The target is COMM domain-containing protein 3 from Ostreococcus.

Target sequence: MDLGASVRKRLESIDRCDANALNAVLSHVSSALTSKTTVEDAGEVLSTLEARDAVAGVSVTFVEAARRGFDGGDVASTLERDAGTSKTNAQRVAAAYEKIRGELERELRRHARSSAVKRLKSHACRADYVVSASANGDRREPAFHISWVLGDGSGNDERVNFMCDAEEMMHLVETLREACGASEALATR

Starting binder sequence: MKKLSEEIKSKFLALILEVKSKPTSDTIVDAIDKMYEILDETKATDEEKEVMQIYIKIIIFLLASN

Computed backbone of the complex, before any changes:
Amino acid sequence: MDLGASVRKRLESIDRCDANALNAVLSHVSSALTSKTTVEDAGEVLSTLEARDAVAGVSVTFVEAARRGFDGGDVASTLERDAGTSKTNAQRVAAAYEKIRGELERELRRHARSSAVKRLKSHACRADYVVSASANGDRREPAFHISWVLGDGSGNDERVNFMCDAEEMMHLVETLREACGASEALATR
Amino acid sequence: MKKLSEEIKSKFLALILEVKSKPTSDTIVDAIDKMYEILDETKATDEEKEVMQIYIKIIIFLLASN
């Protein structure tokens, strides 16, 4: 696994965290990436630049490892070799990765198998969004496909597509409905 | 009710679009830093920080697509 310079810089903050701070970082990353729960006390966990750097670096490392099928040993070796992380902290991070690895791999496969895409145009012209439910083989929960189109009316539309579970969808819809009213008005003029 | 201001939403979506043009681990962590700066500048509520996690997950998961 090859981590870029910006990621390696953020990972340096791992050893600047004491054990309690690192445990909070790892708990936050694990919750945020698995989509099953929202993170309690997110504001307190992310109150320092060091914790924010550690969260960003660890989150990207976990996703890179999971999409490549790496195990916790690979994560620990990468942190020690490429980011200079202490053996003790590299093992703590690796243990947290192993706890969520299966769920994270499932989430990544779900996002990679996007089946339908609709347009949502953003604030420059109008905000259009489409929500569709697609069948998947996982009986645990439905998958929702969201397409966002960002454009300024010049014909240079950009599209962001993602899939989410029912909990992620509920949070997104609630937030967008309440916060998005002014943006939709601007976008639809 | 959970709420994301139009300013924050607009800036987050612009960051996602920027990263999508070159989705590398480095561009993603740089964009995440900008998302935190936006939350600090706007004094985001705990509910807005929860919604931000959805956007952060989306941007990181760009590593898994095209």
């Amino acid at each position: 696994m090859d981590l870029g310079a910006s990621v390696r810089k953020r990972l340096e903050s791992i050893d600047r965290c004491d054990a309690n701070a690192l445990n909070a970082v790892l708990s936050h990353v694990s919750s945020a990436l698995t989509s099953k729960t929202t993170v309690e006390d997110a504001g307190e966990v992310l109150s320092t630049l060091e914790a924010r750097d550690a969260v960003a670096g660890v989150s990207v490392t976990f996703v890179e490892a999971a999409r490549r099928g790496f195990d916790g040993g690979d994560v620990a070796s990468t942190l020690e070799r490429d980011a200079g992380t202490s053996k003790t902290n590299a093992q703590r991070v690796a243990a947290a990765y192993e706890k969520i690895r299966g769920e994270l791999e499932r989430e990544l496969r779900r996002h990679a198998r996007s089946s339908a895409v609709k347009r949502l145009k953003s604030h420059a012209c109008r905000a259009d969004y489409v929500v569709s439910a697609s069948a998947n083989g996982d009986r645990r929960e439905p998958a929702f496909h969201i397409s966002w189109v960002l454009g300024d009316g010049s014909g240079n539309d950009e599209r962001v597509n993602f899939m989410c579970d029912a909990e992620e969808m509920m949070h997104l819809v609630e937030t967008l409905r309440e916060a998005c009213g002014a943006s939709e008005a601007l976008a639809t003029r | 009710m959970k709420k994301l201001s139009e300013e924050i939403k607009s800036k987050f979506l612009a960051l996602i679009l920027e990263v999508k043009s070159k989705p590398t681990s480095d561009t993603i962590v740089d964009a995440i830093d900008k998302m935190y700066e936006i939350l600090d500048e706007t004094k985001a509520t705990d509910e807005e920080k929860e919604v931000m996690q959805i956007y952060i997950k989306i941007i990181i998961f760009l590593l898994a697509s095209n």

All structures and binding outcomes described here are computational predictions, and none comes from an assay.

## Variant 1: D26Y

With D26Y, predicted affinity falls sharply. In the parent sequence, D26 on binder helix 2 lies against the target's G4 and S6 and hydrogen-bonds to the backbone of A5, S6 and V7. This resembles a helix cap, in which a small carboxylate accepts bonds from exposed amides at the start of a helix. A tyrosine ring probably cannot reproduce that geometry, and the variant cannot be placed reliably on the target. D26 stays.

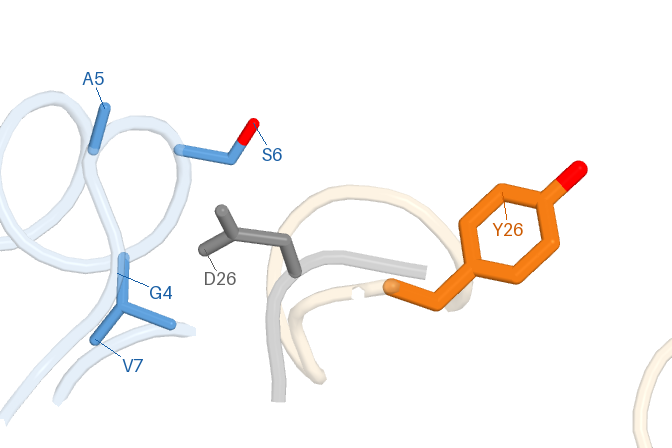
D26Y laid onto the parent's pose near target G4, A5, S6 and V7, with the old side chain gray, the new one orange and target residues blue. These views use one predicted model apiece and draw its polar contacts as dashes; the text counts only contacts that most of the models share.

## Variant 2: D33S

D33S gives a predicted gain in affinity. The aspartate, also on helix 2, forms a salt bridge with target R10 but sits close to the like charge of target D53. Serine keeps a hydrogen bond to R10 without that repulsion, which may explain the gain, although the binder also repositions. This variant becomes the parent sequence.

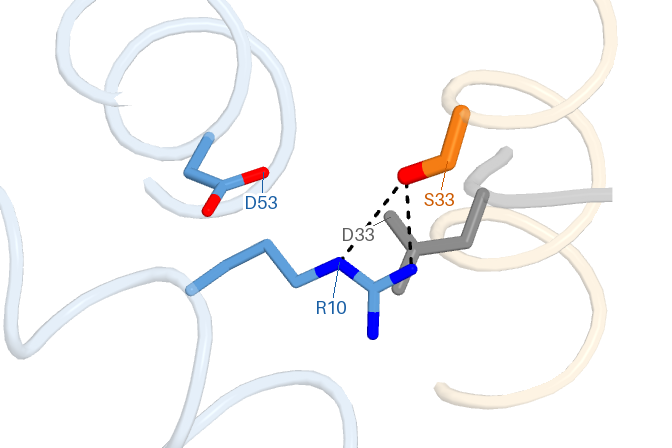
D33S beside target R10 and D53.

## Variant 3: S21K, S33D, I58M

The variant carrying S21K, S33D and I58M behaves in the model much like its parent. Position 21 on helix 1 has no stable contact either way. D33 restores both the bridge to target R10 and the proximity to D53. On helix 3, methionine loses the contact I58 makes with target L172, while the binder shifts and its I60 meets target V60.

That aspartate can return here without a net penalty suggests that the advantage of serine depends on context. None of the three is kept.

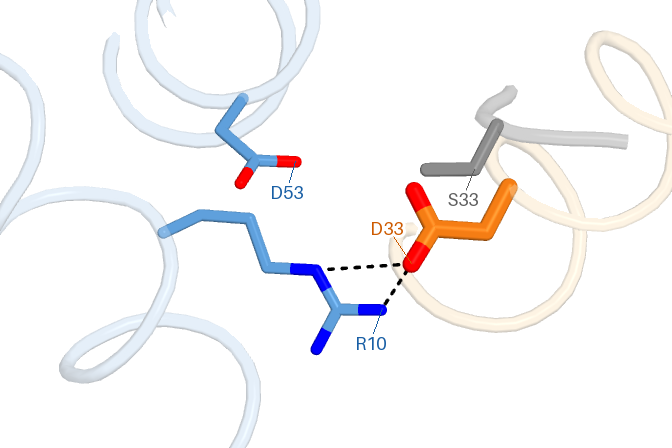
S33D beside target R10 and D53.

## Variant 4: K9R, V51M

Introduced together, K9R and V51M have little effect on predicted binding. K9 on helix 1 only grazes target T175 and E178, and arginine finds no lasting partner. V51 on helix 3 brushes target H171, whereas methionine, in a shifted complex, brushes T38. Both substitutions conserve chemistry at marginal contacts, so there is probably little to win or lose. The parent sequence stands.

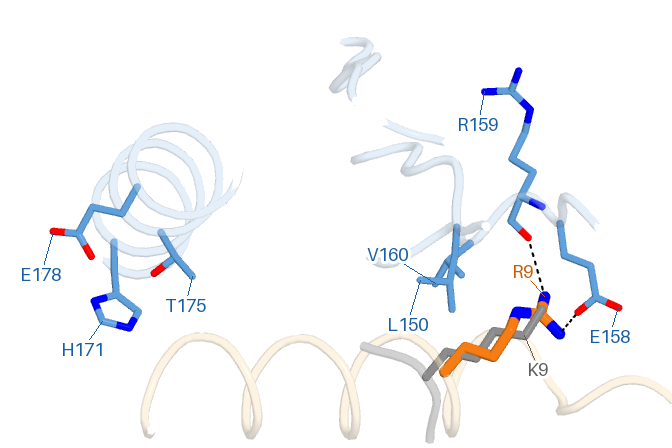
K9R, with target residues including H171, T175 and E178.

## Variant 5: E6R, D26H

Checked computationally, E6R with D26H looks like a major downgrade. No dependable binding arrangement emerges. E6 on helix 1 lies near target E178, so reversing its charge might seem helpful, but histidine at 26 removes the carboxylate that bonds to the target backbone at A5 to V7. Given D26Y, position 26 is the likelier culprit, although E6R is not tested alone. Both are discarded.

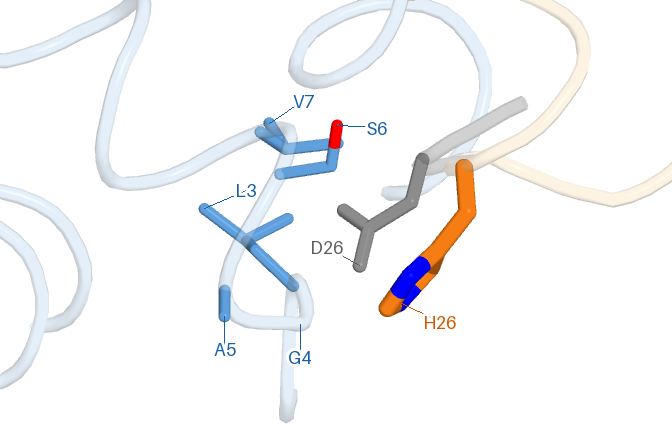
D26H beside target L3, G4, A5, S6 and V7.

## Variant 6: E50D, I54L

Compared with the parent sequence, E50D with I54L is predicted to preserve affinity. On helix 3, E50 skims target V39, E40 and A42, while the shorter aspartate settles against V39. Leucine gives up the contact I54 has with target H171. The binder moves, bringing its L17 against target W148 and T175, so gains and losses may cancel. Neither substitution is carried forward.

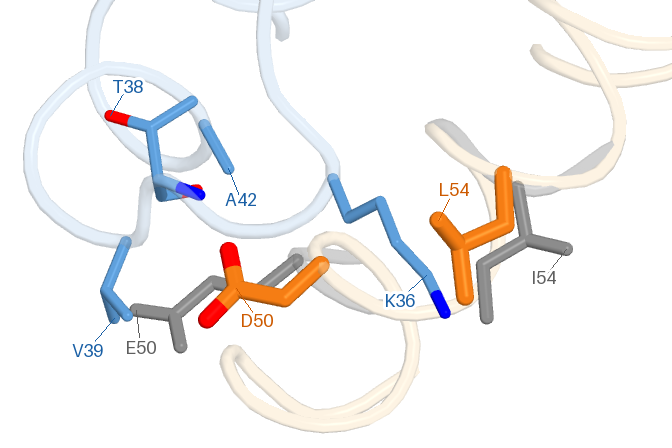
E50D and I54L, with the old binder laid onto the new pose, and target K36, T38, V39 and A42.

## Variant 7: K20N, K49W

With K20N and K49W, predicted affinity rises. K20, on helix 1, lies along target L150, E158 and V160; asparagine retains V160 and adds a hydrogen bond to the backbone of R159. K49, on helix 3, has no persistent contact in the parent, whereas tryptophan rests against target A42, G43, L46 and R52. Binder K2 also gains a hydrogen bond to target T38, and E50 reaches V39, though it comes near the like charge of D41.

A broad ring suits a patch made of small residues, a leucine and an arginine's long stem, so W49 is a plausible source of the gain, but the two substitutions are not separated. Both enter the parent sequence.

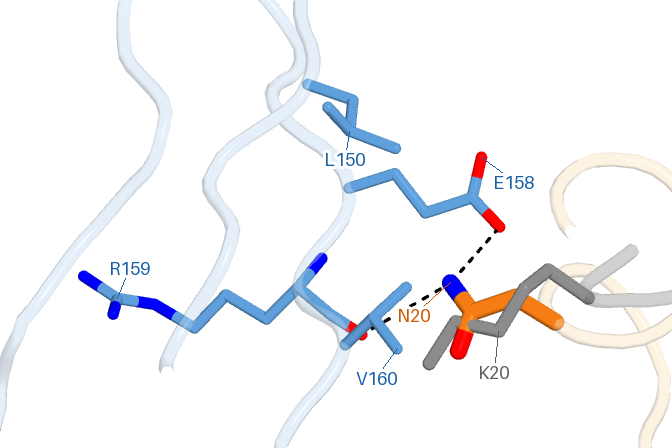
K20N beside target L150, E158, R159 and V160.

## Variant 8: D40T, K57R, F61I

Combining D40T, K57R and F61I gives a large predicted loss of affinity. The model finds no convincing complex. In the parent, D40 on helix 2 forms a salt bridge with target R52. K57 on helix 3 contacts target L33, hydrogen-bonds to the S35 backbone and pairs with E168. F61 sits among target V63, L104, E107, L108 and H111.

Threonine removes a charge, arginine changes the reach and shape of another, and isoleucine replaces a flat ring with a smaller branched group. Any of these could be responsible, and all are dropped.

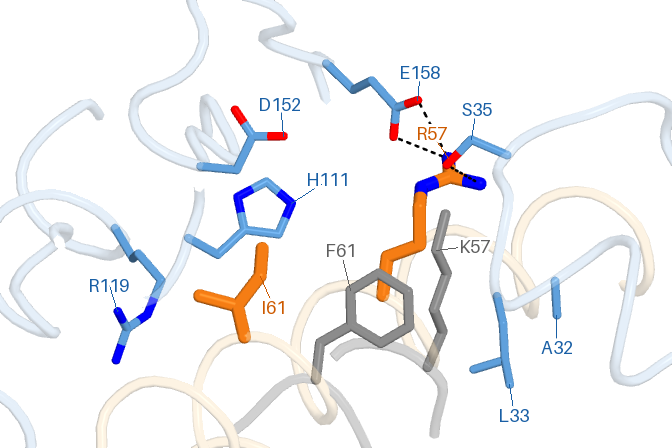
F61I and K57R, with target residues including A32, L33, S35 and H111.

## Variant 9: Y36F

Y36F behaves as a binder equivalent to its parent in the prediction. Either ring on helix 2 lies against target L46 and R52, suggesting that the hydroxyl is dispensable. Elsewhere, binder I60 gains target S59, while the hydrogen bonds from binder V29 to target R10 and binder Y55 to target H171 disappear. The parent sequence is unchanged.

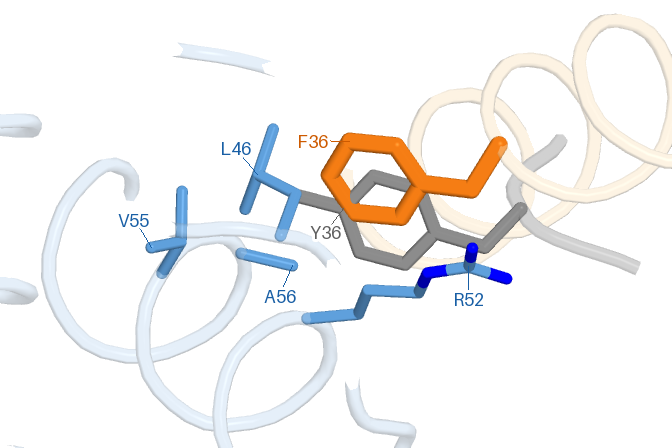
Y36F with target L46, R52, V55 and A56.

## Variant 10: I60A

When introduced into this binder, I60A leaves modelled binding about the same. The isoleucine on helix 3 contacts target V63, while alanine only just reaches L33 and V63. Meanwhile binder I28 meets target V60, and binder Q53 and I56 meet target A32. The smaller side chain may let its neighbours approach, offsetting the lost bulk. I60 remains for now.

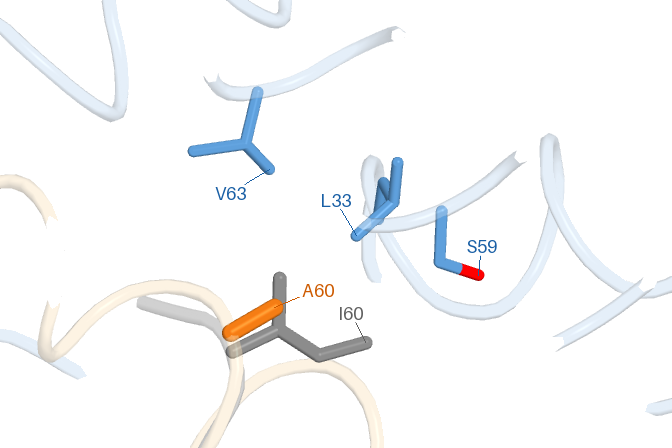
I60A with target L33, S59 and V63.

## Variant 11: L17F, I60V

In the calculation, L17F with I60V looks like a wash. L17 on helix 1 touches target L150; in the repositioned complex, phenylalanine instead lies among L120, T175, L176 and A179. Binder V60 contacts target S59, V60 and V63. Binder K2 loses its bond to target T38, but the contacts do not really explain why the broader hydrophobic coverage brings no benefit. Neither substitution is retained.

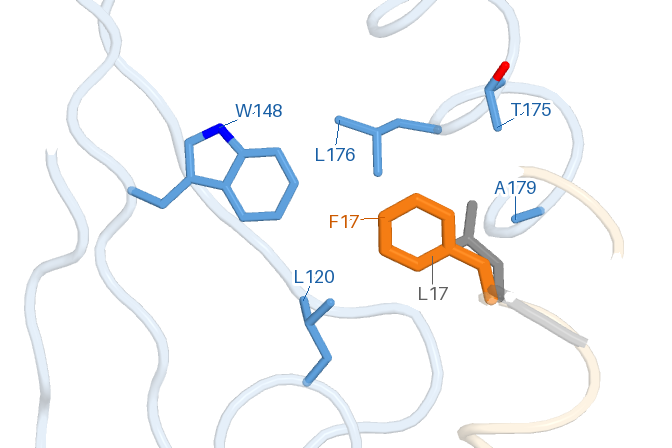
L17F, with the old binder laid onto the new pose, and target L120, W148, T175, L176 and A179.

## Variant 12: D40F, Y55T

Relative to the parent sequence, D40F with Y55T is predicted to reduce affinity greatly. Phenylalanine spreads over target G43, L46, S47 and R52 but cannot form the salt bridge to R52. Y55, on helix 3, lies against target H171 and L172 and hydrogen-bonds to T175 and the H171 backbone; threonine holds none of these contacts. The binder shifts, and its W49 loses target R52.

The new nonpolar contacts apparently cannot make up for these losses, though the blame cannot be divided between the two positions. D40 and Y55 stay.

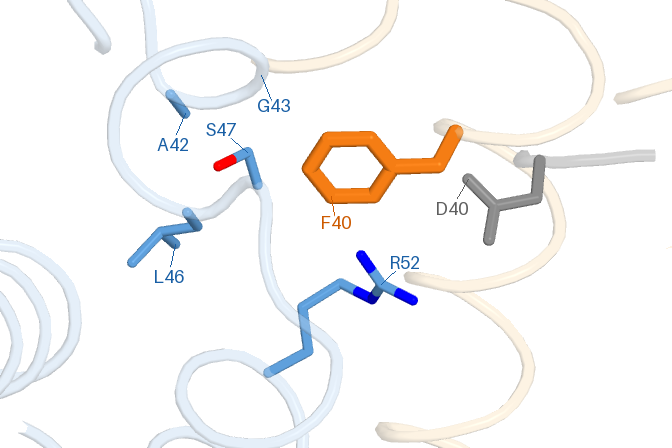
D40F with target A42, G43, L46, S47 and R52.

## Variant 13: Y36F, I60A, A64L

With Y36F, I60A and A64L together, predicted affinity goes up. F36 keeps target L46 and R52 and adds V55, while A60 again makes only glancing contact. Near the end of helix 3, A64 scarcely reaches target L108 and A112, whereas leucine lies against R67, L108 and H111, extending the hydrophobic contact beside binder F61. Binder Q53 also gains a hydrogen bond to the backbone of target H28.

Since Y36F and I60A are each neutral alone, A64L is the likeliest contributor, but it may depend on its companions. All three pass into the parent sequence.

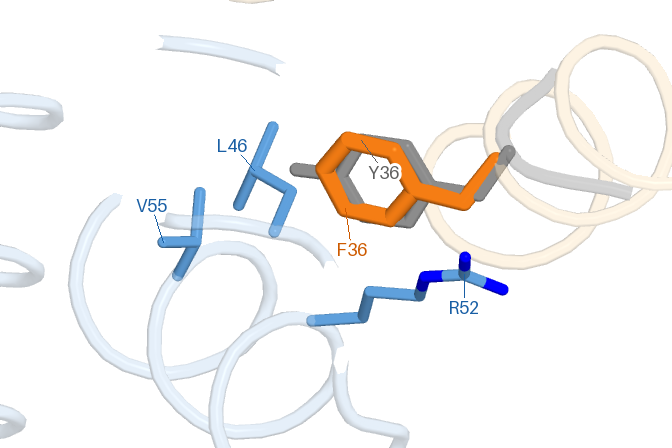
Y36F with target L46, R52 and V55.

## Variant 14: L39Y

L39Y gives a predicted loss of affinity. L39 on helix 2 has no consistent target contact, and tyrosine merely brushes target R52. Neighbouring D40 loses its nonpolar contact with R52, binder K9 its salt bridge to target E178, and binder D30 its hydrogen bond to target S6. The larger ring may disturb how the helices sit while offering little in return. Leucine is kept.

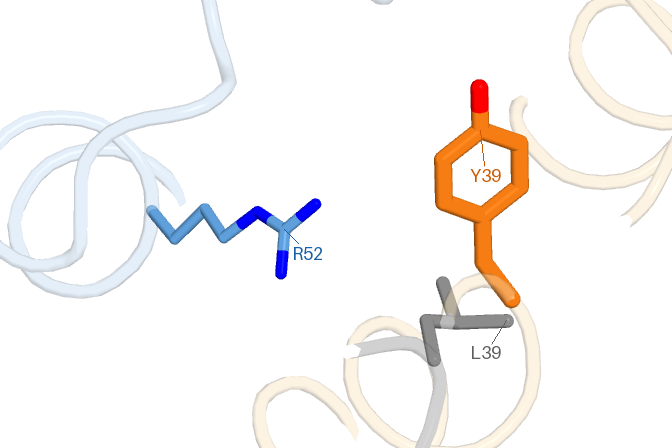
L39Y beside target R52.

## Variant 15: A44N, W49Q

The variant with A44N and W49Q is modelled as a severely compromised binder. Position 44, in a binder loop, stays clear of the target with either residue. Glutamine at 49 gives up the tryptophan's contacts with target A42, G43, L46 and R52 and only grazes V39. The binder is displaced, and its K9 loses target E174 and E178.

This supports the inference that the ring at 49 is an anchor, although an effect of A44N on the loop cannot be excluded. Neither is adopted.

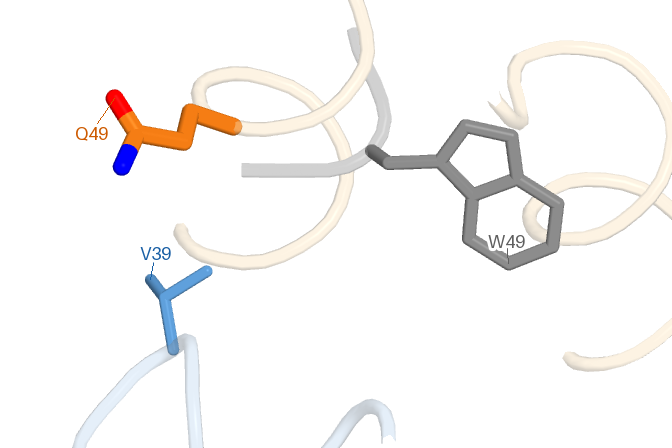
W49Q, with the old binder laid onto the new pose, and target V39.

## Variant 16: S21A

Introducing S21A makes little difference to predicted binding. Serine has only a slight contact with target R119, and alanine has no stable one. Elsewhere, binder L17 gains target V160, while binder L13 loses A179 and Y55 loses its bond to the H171 backbone. As with lysine earlier, position 21 appears peripheral. The serine remains.

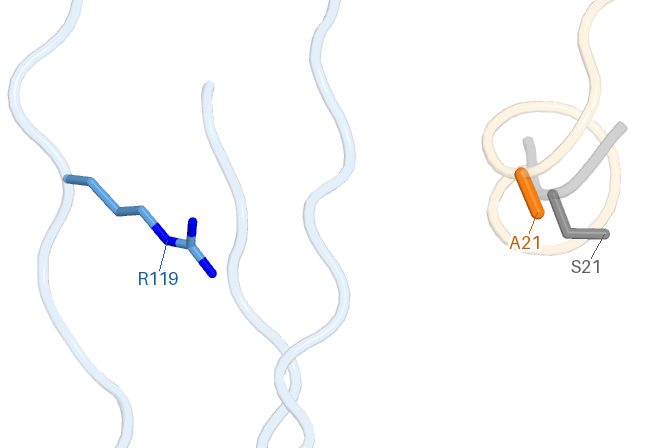
S21A near target R119.

## Variant 17: L13M, D40N, F61W

Evaluated computationally, the combination of L13M, D40N and F61W looks like a severe downgrade. The variant has no well-defined position on the target. In the parent, L13 on helix 1 fits against target L176, A179 and C180, a contact that flexible methionine might hold less well. Asparagine removes the charge that pairs with target R52, and tryptophan may be too large for the site F61 occupies. The cause is unresolved, and none is kept.

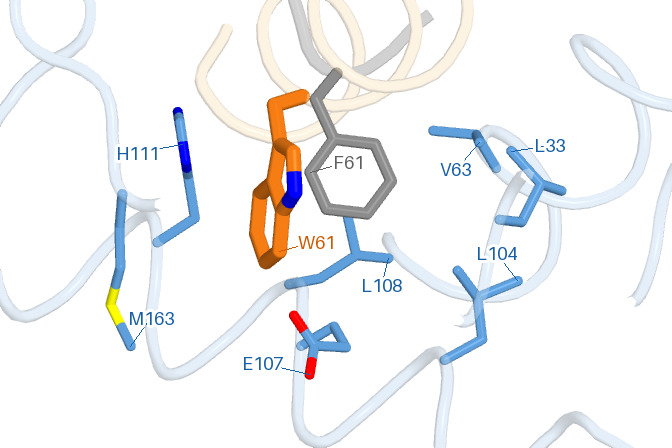
F61W laid onto the parent's pose, with target residues including V63, L104, E107, L108 and H111.

## The resulting design

The best design is variant 13, which carries K20N, D33S, Y36F, K49W, I60A and A64L and is predicted to bind far better than the starting sequence.

Final sequence: MKKLSEEIKSKFLALILEVNSKPTSDTIVDAISKMFEILDETKATDEEWEVMQIYIKIIAFLLLSN

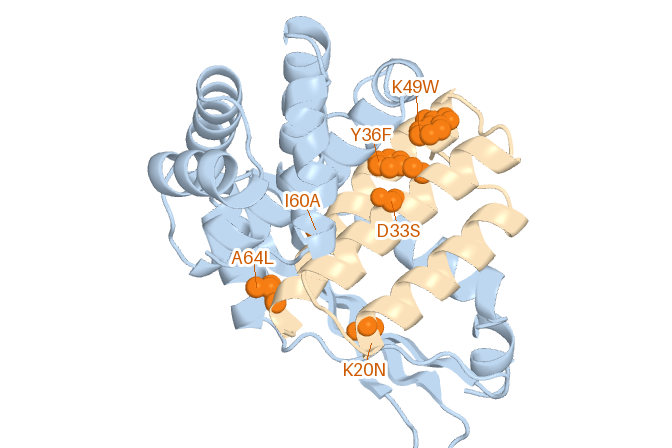
The final complex, with the target pale blue, the binder pale orange and side chains that differ from the start shown as orange spheres.

## What this target wants

On binder helix 2, the predictions favor aspartate at 26 against the target's A5 to V7 backbone, and disfavor rings there. Target R10 is met by D30 and a small polar residue at 33, where serine avoids the charge of target D53. Position 36 accepts either phenylalanine or tyrosine over target L46 and R52. D40 pairs with R52, and every variant replacing it fares far worse, though always alongside other substitutions.

On helix 3, they favor tryptophan at 49 over target A42, G43, L46 and R52, and phenylalanine at 61 with leucine at 64 around target L108 and H111. Y55 at target H171 and T175, K57 at target E168, and helix 1's L13 at target L176 are best preserved, although none is tested alone. Position 60 tolerates smaller aliphatic residues, and 21 seems to matter little.

The predictions argue against tyrosine at 39, against exchanging the rings at 49, 55 or 61 for smaller side chains or enlarging F61, and against giving up polar anchors simply to add hydrophobic bulk.